Q: What is the target?

A: CheY, a chemotaxis response regulator from Paracoccaceae.

Q: I have two sequences.

Target: MPEDDRASDSVAFAAALTPSPDRPLRILVADDDEINRAIVTHIILERSDIQLTLVEDGRRALELAQTQRFDLLIFDLNMPHINGDRLIRHLRASQSLNSTSPMILFTAAVDASGILSGNRASALVDIVLPKPIRAASFLDAVGRLTGR

Starting 74-residue minibinder: SKPIKDMNADELIVKLQALLKAAKEAKKNGDDKSEYRKEYEEAKAVVEKKIPSFTKEEARIVKFLLERIKEALQ

Backbone model:
Amino acid sequence: MPEDDRASDSVAFAAALTPSPDRPLRILVADDDEINRAIVTHIILERSDIQLTLVEDGRRALELAQTQRFDLLIFDLNMPHINGDRLIRHLRASQSLNSTSPMILFTAAVDASGILSGNRASALVDIVLPKPIRAASFLDAVGRLTGR
Amino acid sequence: SKPIKDMNADELIVKLQALLKAAKEAKKNGDDKSEYRKEYEEAKAVVEKKIPSFTKEEARIVKFLLERIKEALQ
């Protein structure tokens, strides 16, 4: 439900998608590497304002994102079953609950450069971050995309 | 090529992740782990000296990785 005051319709719609400070941010992370999932957990450990959902493959990520709205979705590019590229394109479809949700794509440093310069999935996400996962870059990206 | 004592937090995290992968593979395959135990002790000593300069998040990550490496080398 929208929570903002009477700004323009487009501003009001954007603000309605931004979570209020009084409720946790719901963040979905999909990465098939258990160490990367653990690193993300440790990065946000003291962020009691974040409700983190971690999944290990793109099929599970799709199932959740089709039934729940998230404030931020973070995907590894290379995942089993449904890779991040296919997943992002599916979720951006106009009928998806998360069609306008902020998204981060994680990829290997070499692939990150190539992905930025012509990859269709990179054009559909808000930020592309290279692996290995760096705490400062991760937190900066979360803050920029969620306002927190 | 870069001496571990000169690595920053990000570089150490990369090195520790590589060491963890190698240690887990050696454990799975029953390979000799003595070289990895030496690398672990060296990395642990460097981390202990540098950890006051790390952010809270970096410190948590390196401690987690060191503990997982220790477990894989048992």

Where is the site?

A: It centres on the target's helix from Glu34 to Ile43, with Leu45, Glu46 and the stretch around Pro132 and Arg134 alongside. All structures and binding outcomes here are computed, not measured. Each candidate is compared with the reference, the best design so far.

Q: Binder Ile61, in helix 3, packs against target Ile39 and Ile43. What happens to binding with p.Ile61Trp?

A: Predicted binding drops sharply, and no reliable pose emerges. The indole is probably too bulky for this hydrophobic patch.

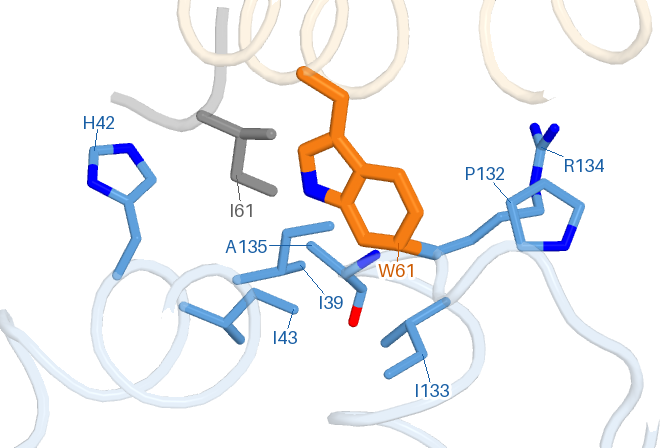
The p.Ile61Trp edit near target Ile39 and Ile43, with the old side chain gray, the new orange and target residues blue. In every panel, a dashed line is a polar contact in that particular model; the text follows the consensus of the predictions, so the two can differ.

Q: Is p.Ala45Lys + p.Lys56Ser + p.Ile61Arg harmful or helpful? Besides Ile61, this replaces binder Ala45, without steady contacts in helix 2, and Lys56, which grazes target Glu46.

A: Very harmful, the prediction says, leaving the pose uncertain. Burying arginine against isoleucines could be costly, though no edit is isolated.

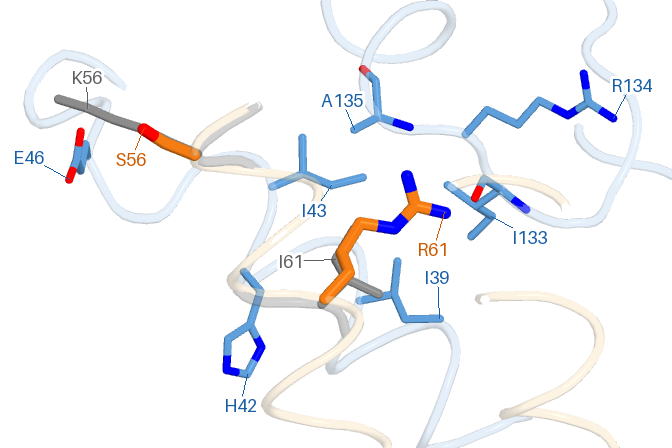
The p.Lys56Ser + p.Ile61Arg edits on the reference pose, near target Ile43 and Glu46.

Q: Binder Lys24, in helix 1, forms a salt bridge with target Glu34. Does p.Lys24Pro + p.Ile61Arg lose or gain affinity?

A: It loses much of its predicted affinity and has no dependable pose. Arginine is again suspect, but proline also removes a charge and may distort the helix.

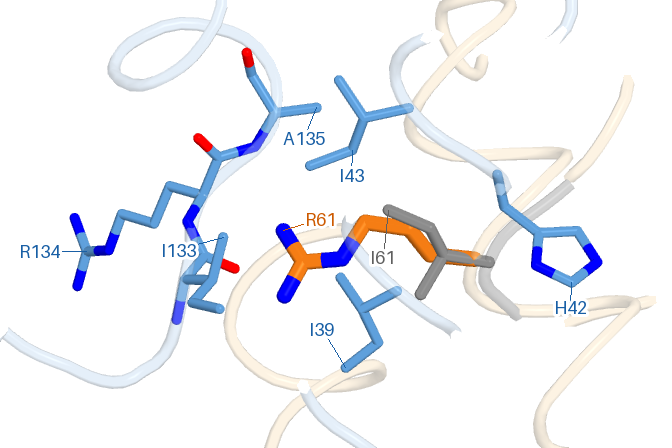
The p.Ile61Arg edit on the reference pose, near target Ile39 and Ile43.

Q: Binder Asp10 pairs with target Arg134, Val14 touches target Pro132, and Phe64 rests on target Ile35, Ala38 and His42. Does p.Asp10Ile + p.Val14Ile + p.Phe64Ala improve complementarity?

A: No, modelled binding worsens greatly, without a convincing pose. Losing a salt bridge and an aromatic face together may be too much.

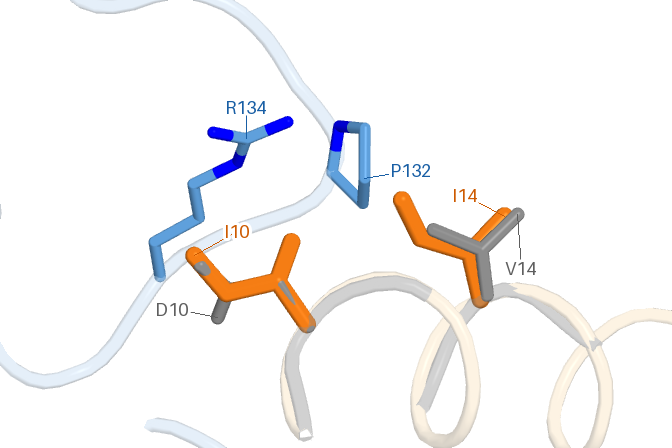
The p.Asp10Ile + p.Val14Ile edits on the reference pose, near target Pro132 and Arg134.

Q: Binder Glu57, in helix 3, lies against target Ile43 and Leu139. What follows from p.Glu57Lys?

A: Predicted binding stays about level, so the reference stands. Lysine keeps only the contact with target Ile43. Tolerating a charge reversal suggests the side chain's carbon stretch matters more than its tip.

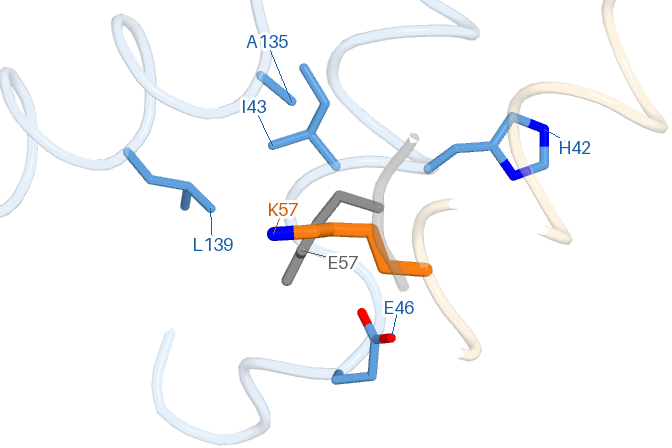
The p.Glu57Lys edit near target Ile43 and Leu139.

Q: Binder Leu20 contacts target Ile35, which Leu65 brushes, while Lys56 skims target Glu46. Does p.Leu20Lys + p.Lys56Ile + p.Leu65Glu hurt or help?

A: It hurts badly in the model, and the pose is unresolved. Two new charges beside target Ile35 plausibly spoil hydrophobic packing.

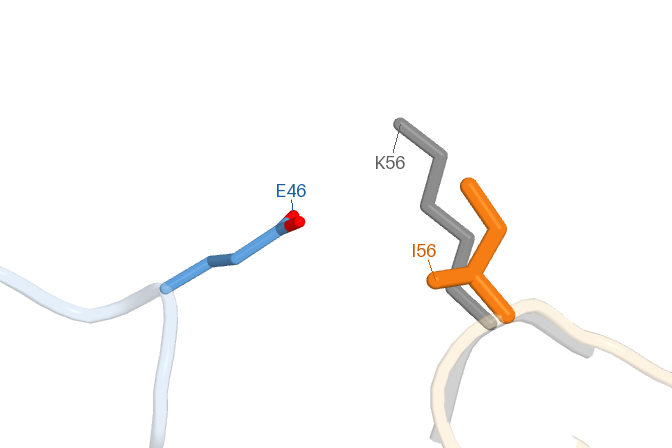
The p.Lys56Ile edit on the reference pose, near target Glu46.

Q: Binder Phe64 covers target Ile35, Ala38 and His42. Does affinity fall or rise with p.Phe64Val?

A: Neither appreciably, as computed. Valine reaches only target Ile35, and the binder shifts. Its Leu20, Glu57 and Arg60 lose packing, while its Asp10 hydrogen-bonds to target His42, Lys21 to target Ala108's backbone, and Ile13 meets target Ile39. These gains may compensate.

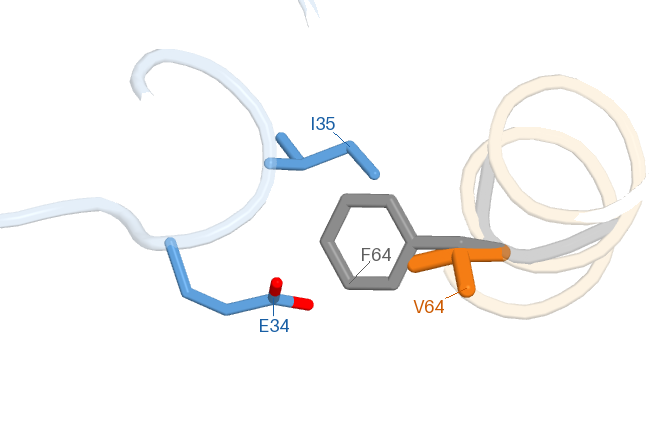
The p.Phe64Val edit near target Ile35, with the old binder laid onto the new pose.

Q: Binder Asp10 and Lys24 pair with target Arg134 and Glu34, and Glu57 touches target Ile43 and Leu139. Does p.Asp10Met + p.Lys24Asn + p.Glu57Ser improve the fit?

A: No, expected binding is far weaker, with no trustworthy pose. Removing two salt bridges while shortening residue 57 could explain it.

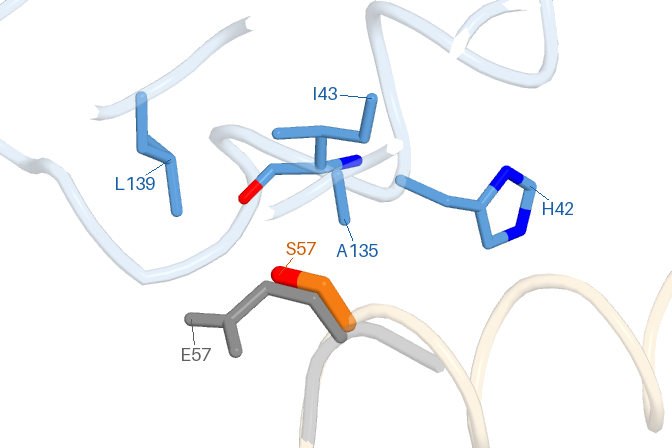
The p.Glu57Ser edit on the reference pose, near target Ile43 and Leu139.

Q: What happens if p.Phe64Ser removes the ring that covers target Ile35, Ala38 and His42?

A: Predicted binding barely moves, and the reference stays. Serine touches only target Ile35. The binder shifts much as with valine, its Asp10 and Glu58 meeting target His42. The ring seems to favor one pose without being essential.

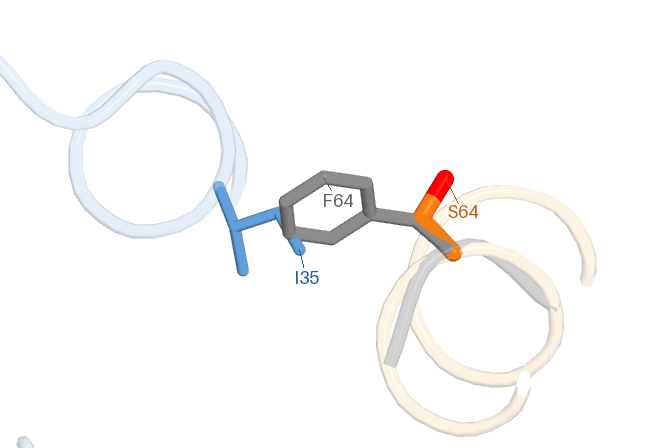
The p.Phe64Ser edit near target Ile35, with the old binder laid onto the new pose.

Q: Is p.Asp10Asn + p.Glu57Asp harmful or helpful? These binder residues contact target Arg134 and Ile43, respectively.

A: Severely harmful, by prediction, with no credible pose. Although both edits look conservative, asparagine cannot form the salt bridge, and aspartate brings less carbon to pack with. Either could be responsible.

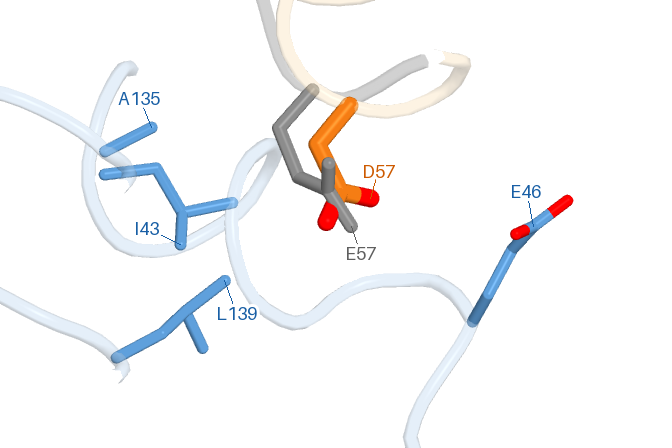
The p.Glu57Asp edit near target Ile43 and Leu139.

Q: Binder Arg60, in helix 3, hydrogen-bonds to target His42's backbone, pairs with Glu46 and packs against these two and Leu45. Does p.Arg60Met lose or gain affinity?

A: It loses heavily in the prediction, and no clear pose remains. Methionine offers length but neither charge nor a hydrogen-bond donor, so those polar links probably anchor the binder.

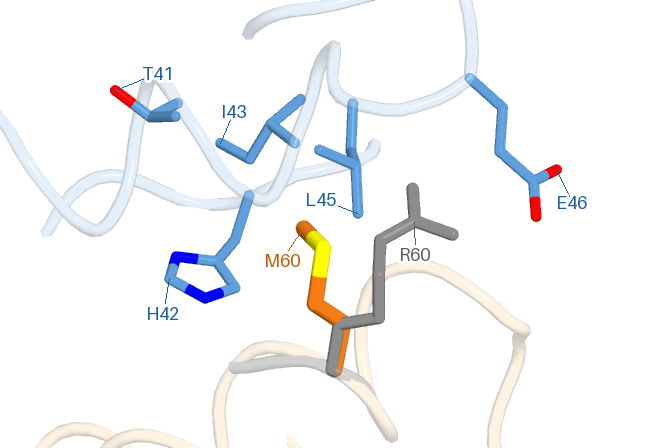
The p.Arg60Met edit on the reference pose, near target His42, Leu45 and Glu46.

Q: Does p.Phe64Tyr improve on phenylalanine's fit against target Ile35, Ala38 and His42?

A: Yes, predicted binding improves, making this the reference. Tyrosine keeps target Ala38 and His42 but leaves Ile35. No new hydrogen bond appears, so the contacts do not explain the gain.

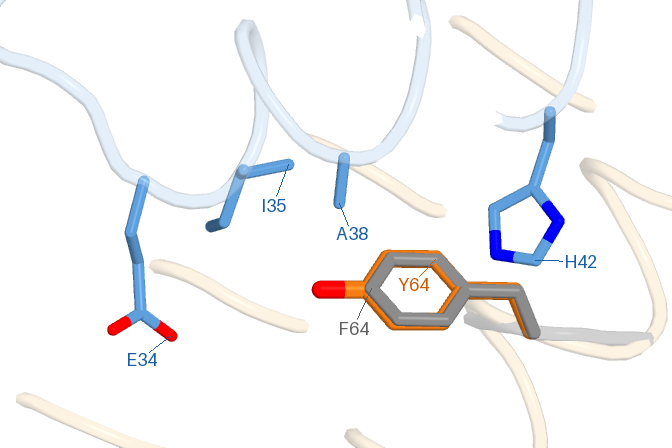
The p.Phe64Tyr edit near target Ile35, Ala38 and His42.

Q: Binder Ile61 still sits on target Ile39 and Ile43. What does p.Ile61Leu do?

A: Computed binding falls steeply. Yet leucine keeps both contacts, binder Asp10 and Gln17 gain hydrogen bonds to the target backbone at Ala136 and Ile133, and binder Val14 reaches target Arg134. The contacts leave this loss unexplained.

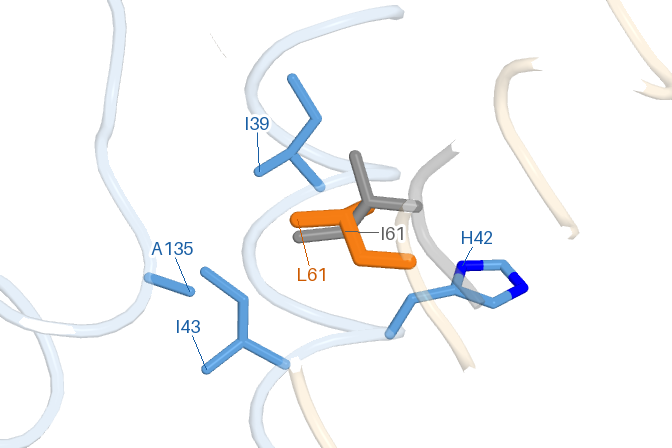
The p.Ile61Leu edit near target Ile39 and Ile43.

Q: Binder Leu16 has no steady target contact, Glu57 touches target Ile43 and Leu139, and Ile61 touches target Ile39 and Ile43. Does p.Leu16Met + p.Glu57Ile + p.Ile61Leu hurt or help?

A: It helps in the model and becomes the reference. Binder Met16 makes no steady contact, Ile57 covers target Ile43, and Leu61 meets target Ile39 and His42. Binder Val14 and Gln17 engage more of the target's Pro132–Arg134 loop, while Asp10 and Arg60 lose some packing. Perhaps Ile57 complements the leucine that did poorly alone, but Met16 may contribute too.

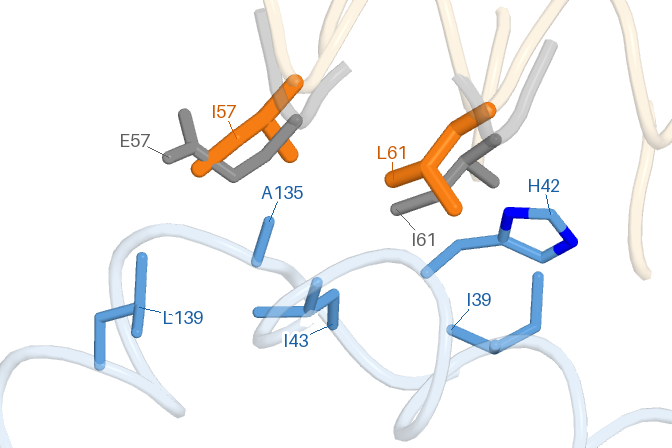
The p.Glu57Ile + p.Ile61Leu edits near target Ile39, His42 and Ile43.

Q: Binder Tyr64 rests on target Ala38 and His42. Does p.Tyr64Phe lose or gain affinity?

A: Predicted affinity hardly changes, so tyrosine stays. Phenylalanine keeps both contacts and regains target Ile35. The hydroxyl seems dispensable in this background.

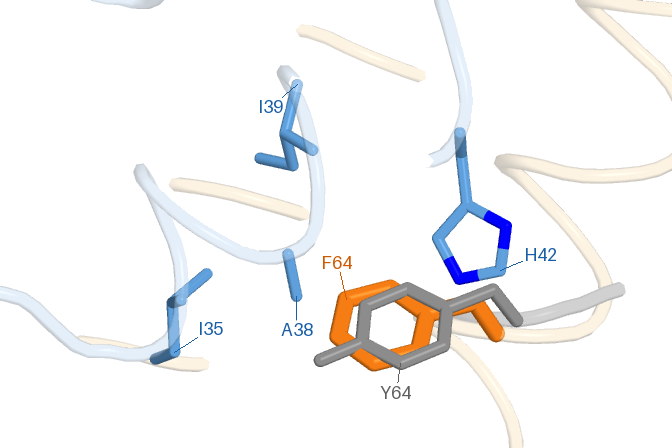
The p.Tyr64Phe edit near target Ile35, Ala38 and His42.

Q: Binder Asp10 pairs with target Arg134, Leu20 contacts target Ile35, and Leu65 grazes target Ile39. Does p.Asp10Val + p.Leu20Arg + p.Leu65Phe improve complementarity?

A: No, modelled binding is much worse and the pose doubtful. The lost salt bridge, a charge against isoleucine or crowding by the ring could each contribute.

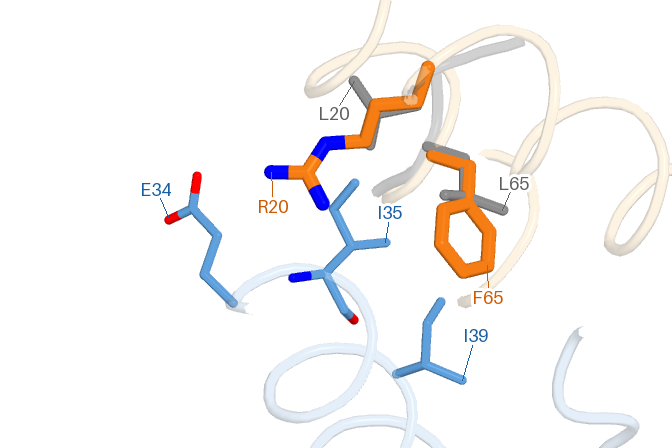
The p.Leu20Arg + p.Leu65Phe edits on the reference pose, near target Ile35 and Ile39.

Q: With binder Asp10 bridging to target Arg134, and Tyr64 on target Ala38 and His42, what happens with p.Asp10Glu + p.Tyr64Phe?

A: Predicted binding increases, giving a new reference. Phenylalanine keeps both contacts, while glutamate only brushes target Arg134. Since p.Tyr64Phe alone changed little, the gain probably involves Glu10, though the contacts do not show how.

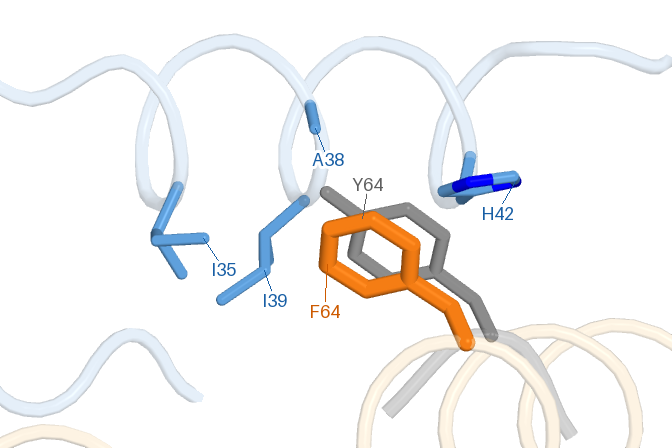
The p.Tyr64Phe edit near target Ala38 and His42.

Q: Which design is best overall?

A: That one, with a confidently modelled interface and far better predicted binding than the start. It carries p.Asp10Glu + p.Leu16Met + p.Glu57Ile + p.Ile61Leu, with Phe64 restored.

Final sequence: SKPIKDMNAEELIVKMQALLKAAKEAKKNGDDKSEYRKEYEEAKAVVEKKIPSFTKIEARLVKFLLERIKEALQ

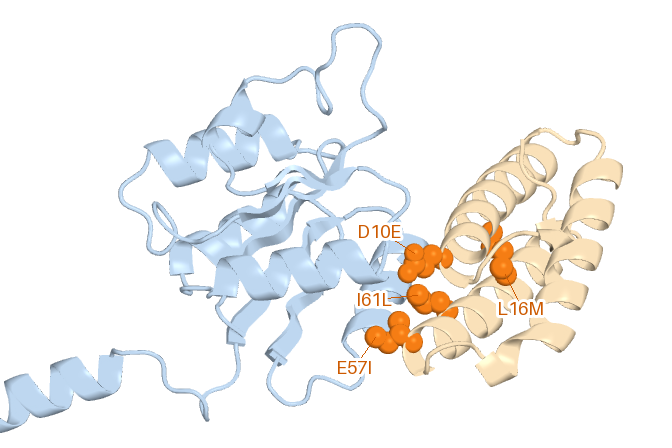
The final complex, with the target pale blue, the binder pale orange and side chains differing from the start as orange spheres.

Q: What does this target want from a binder?

A: The predictions favor a hydrophobic centre with charged edges. Binder Leu20, Ile57 and Leu61 cover target Ile35, Ile43 and Ile39, with Leu61 favored only alongside Ile57 and Met16. An aromatic residue at binder position 64 suits target Ala38 and His42, whereas small ones shift the pose.

Around that centre, binder Arg60 has the clearest support, holding target Glu46 and the His42 backbone. Binder Lys24 and Arg68 pair with target Glu34, while Val14 and Gln17 hold the target's Pro132–Arg134 loop, though none of these four was changed alone. Binder position 10 appears to prefer an acid, even without a firm salt bridge.

The predictions argue against tryptophan at binder position 61 and methionine at 60. On the weaker evidence of combined edits, they also disfavor positive charges at 20 or 61, short polar residues at 57 and neutral ones at 10.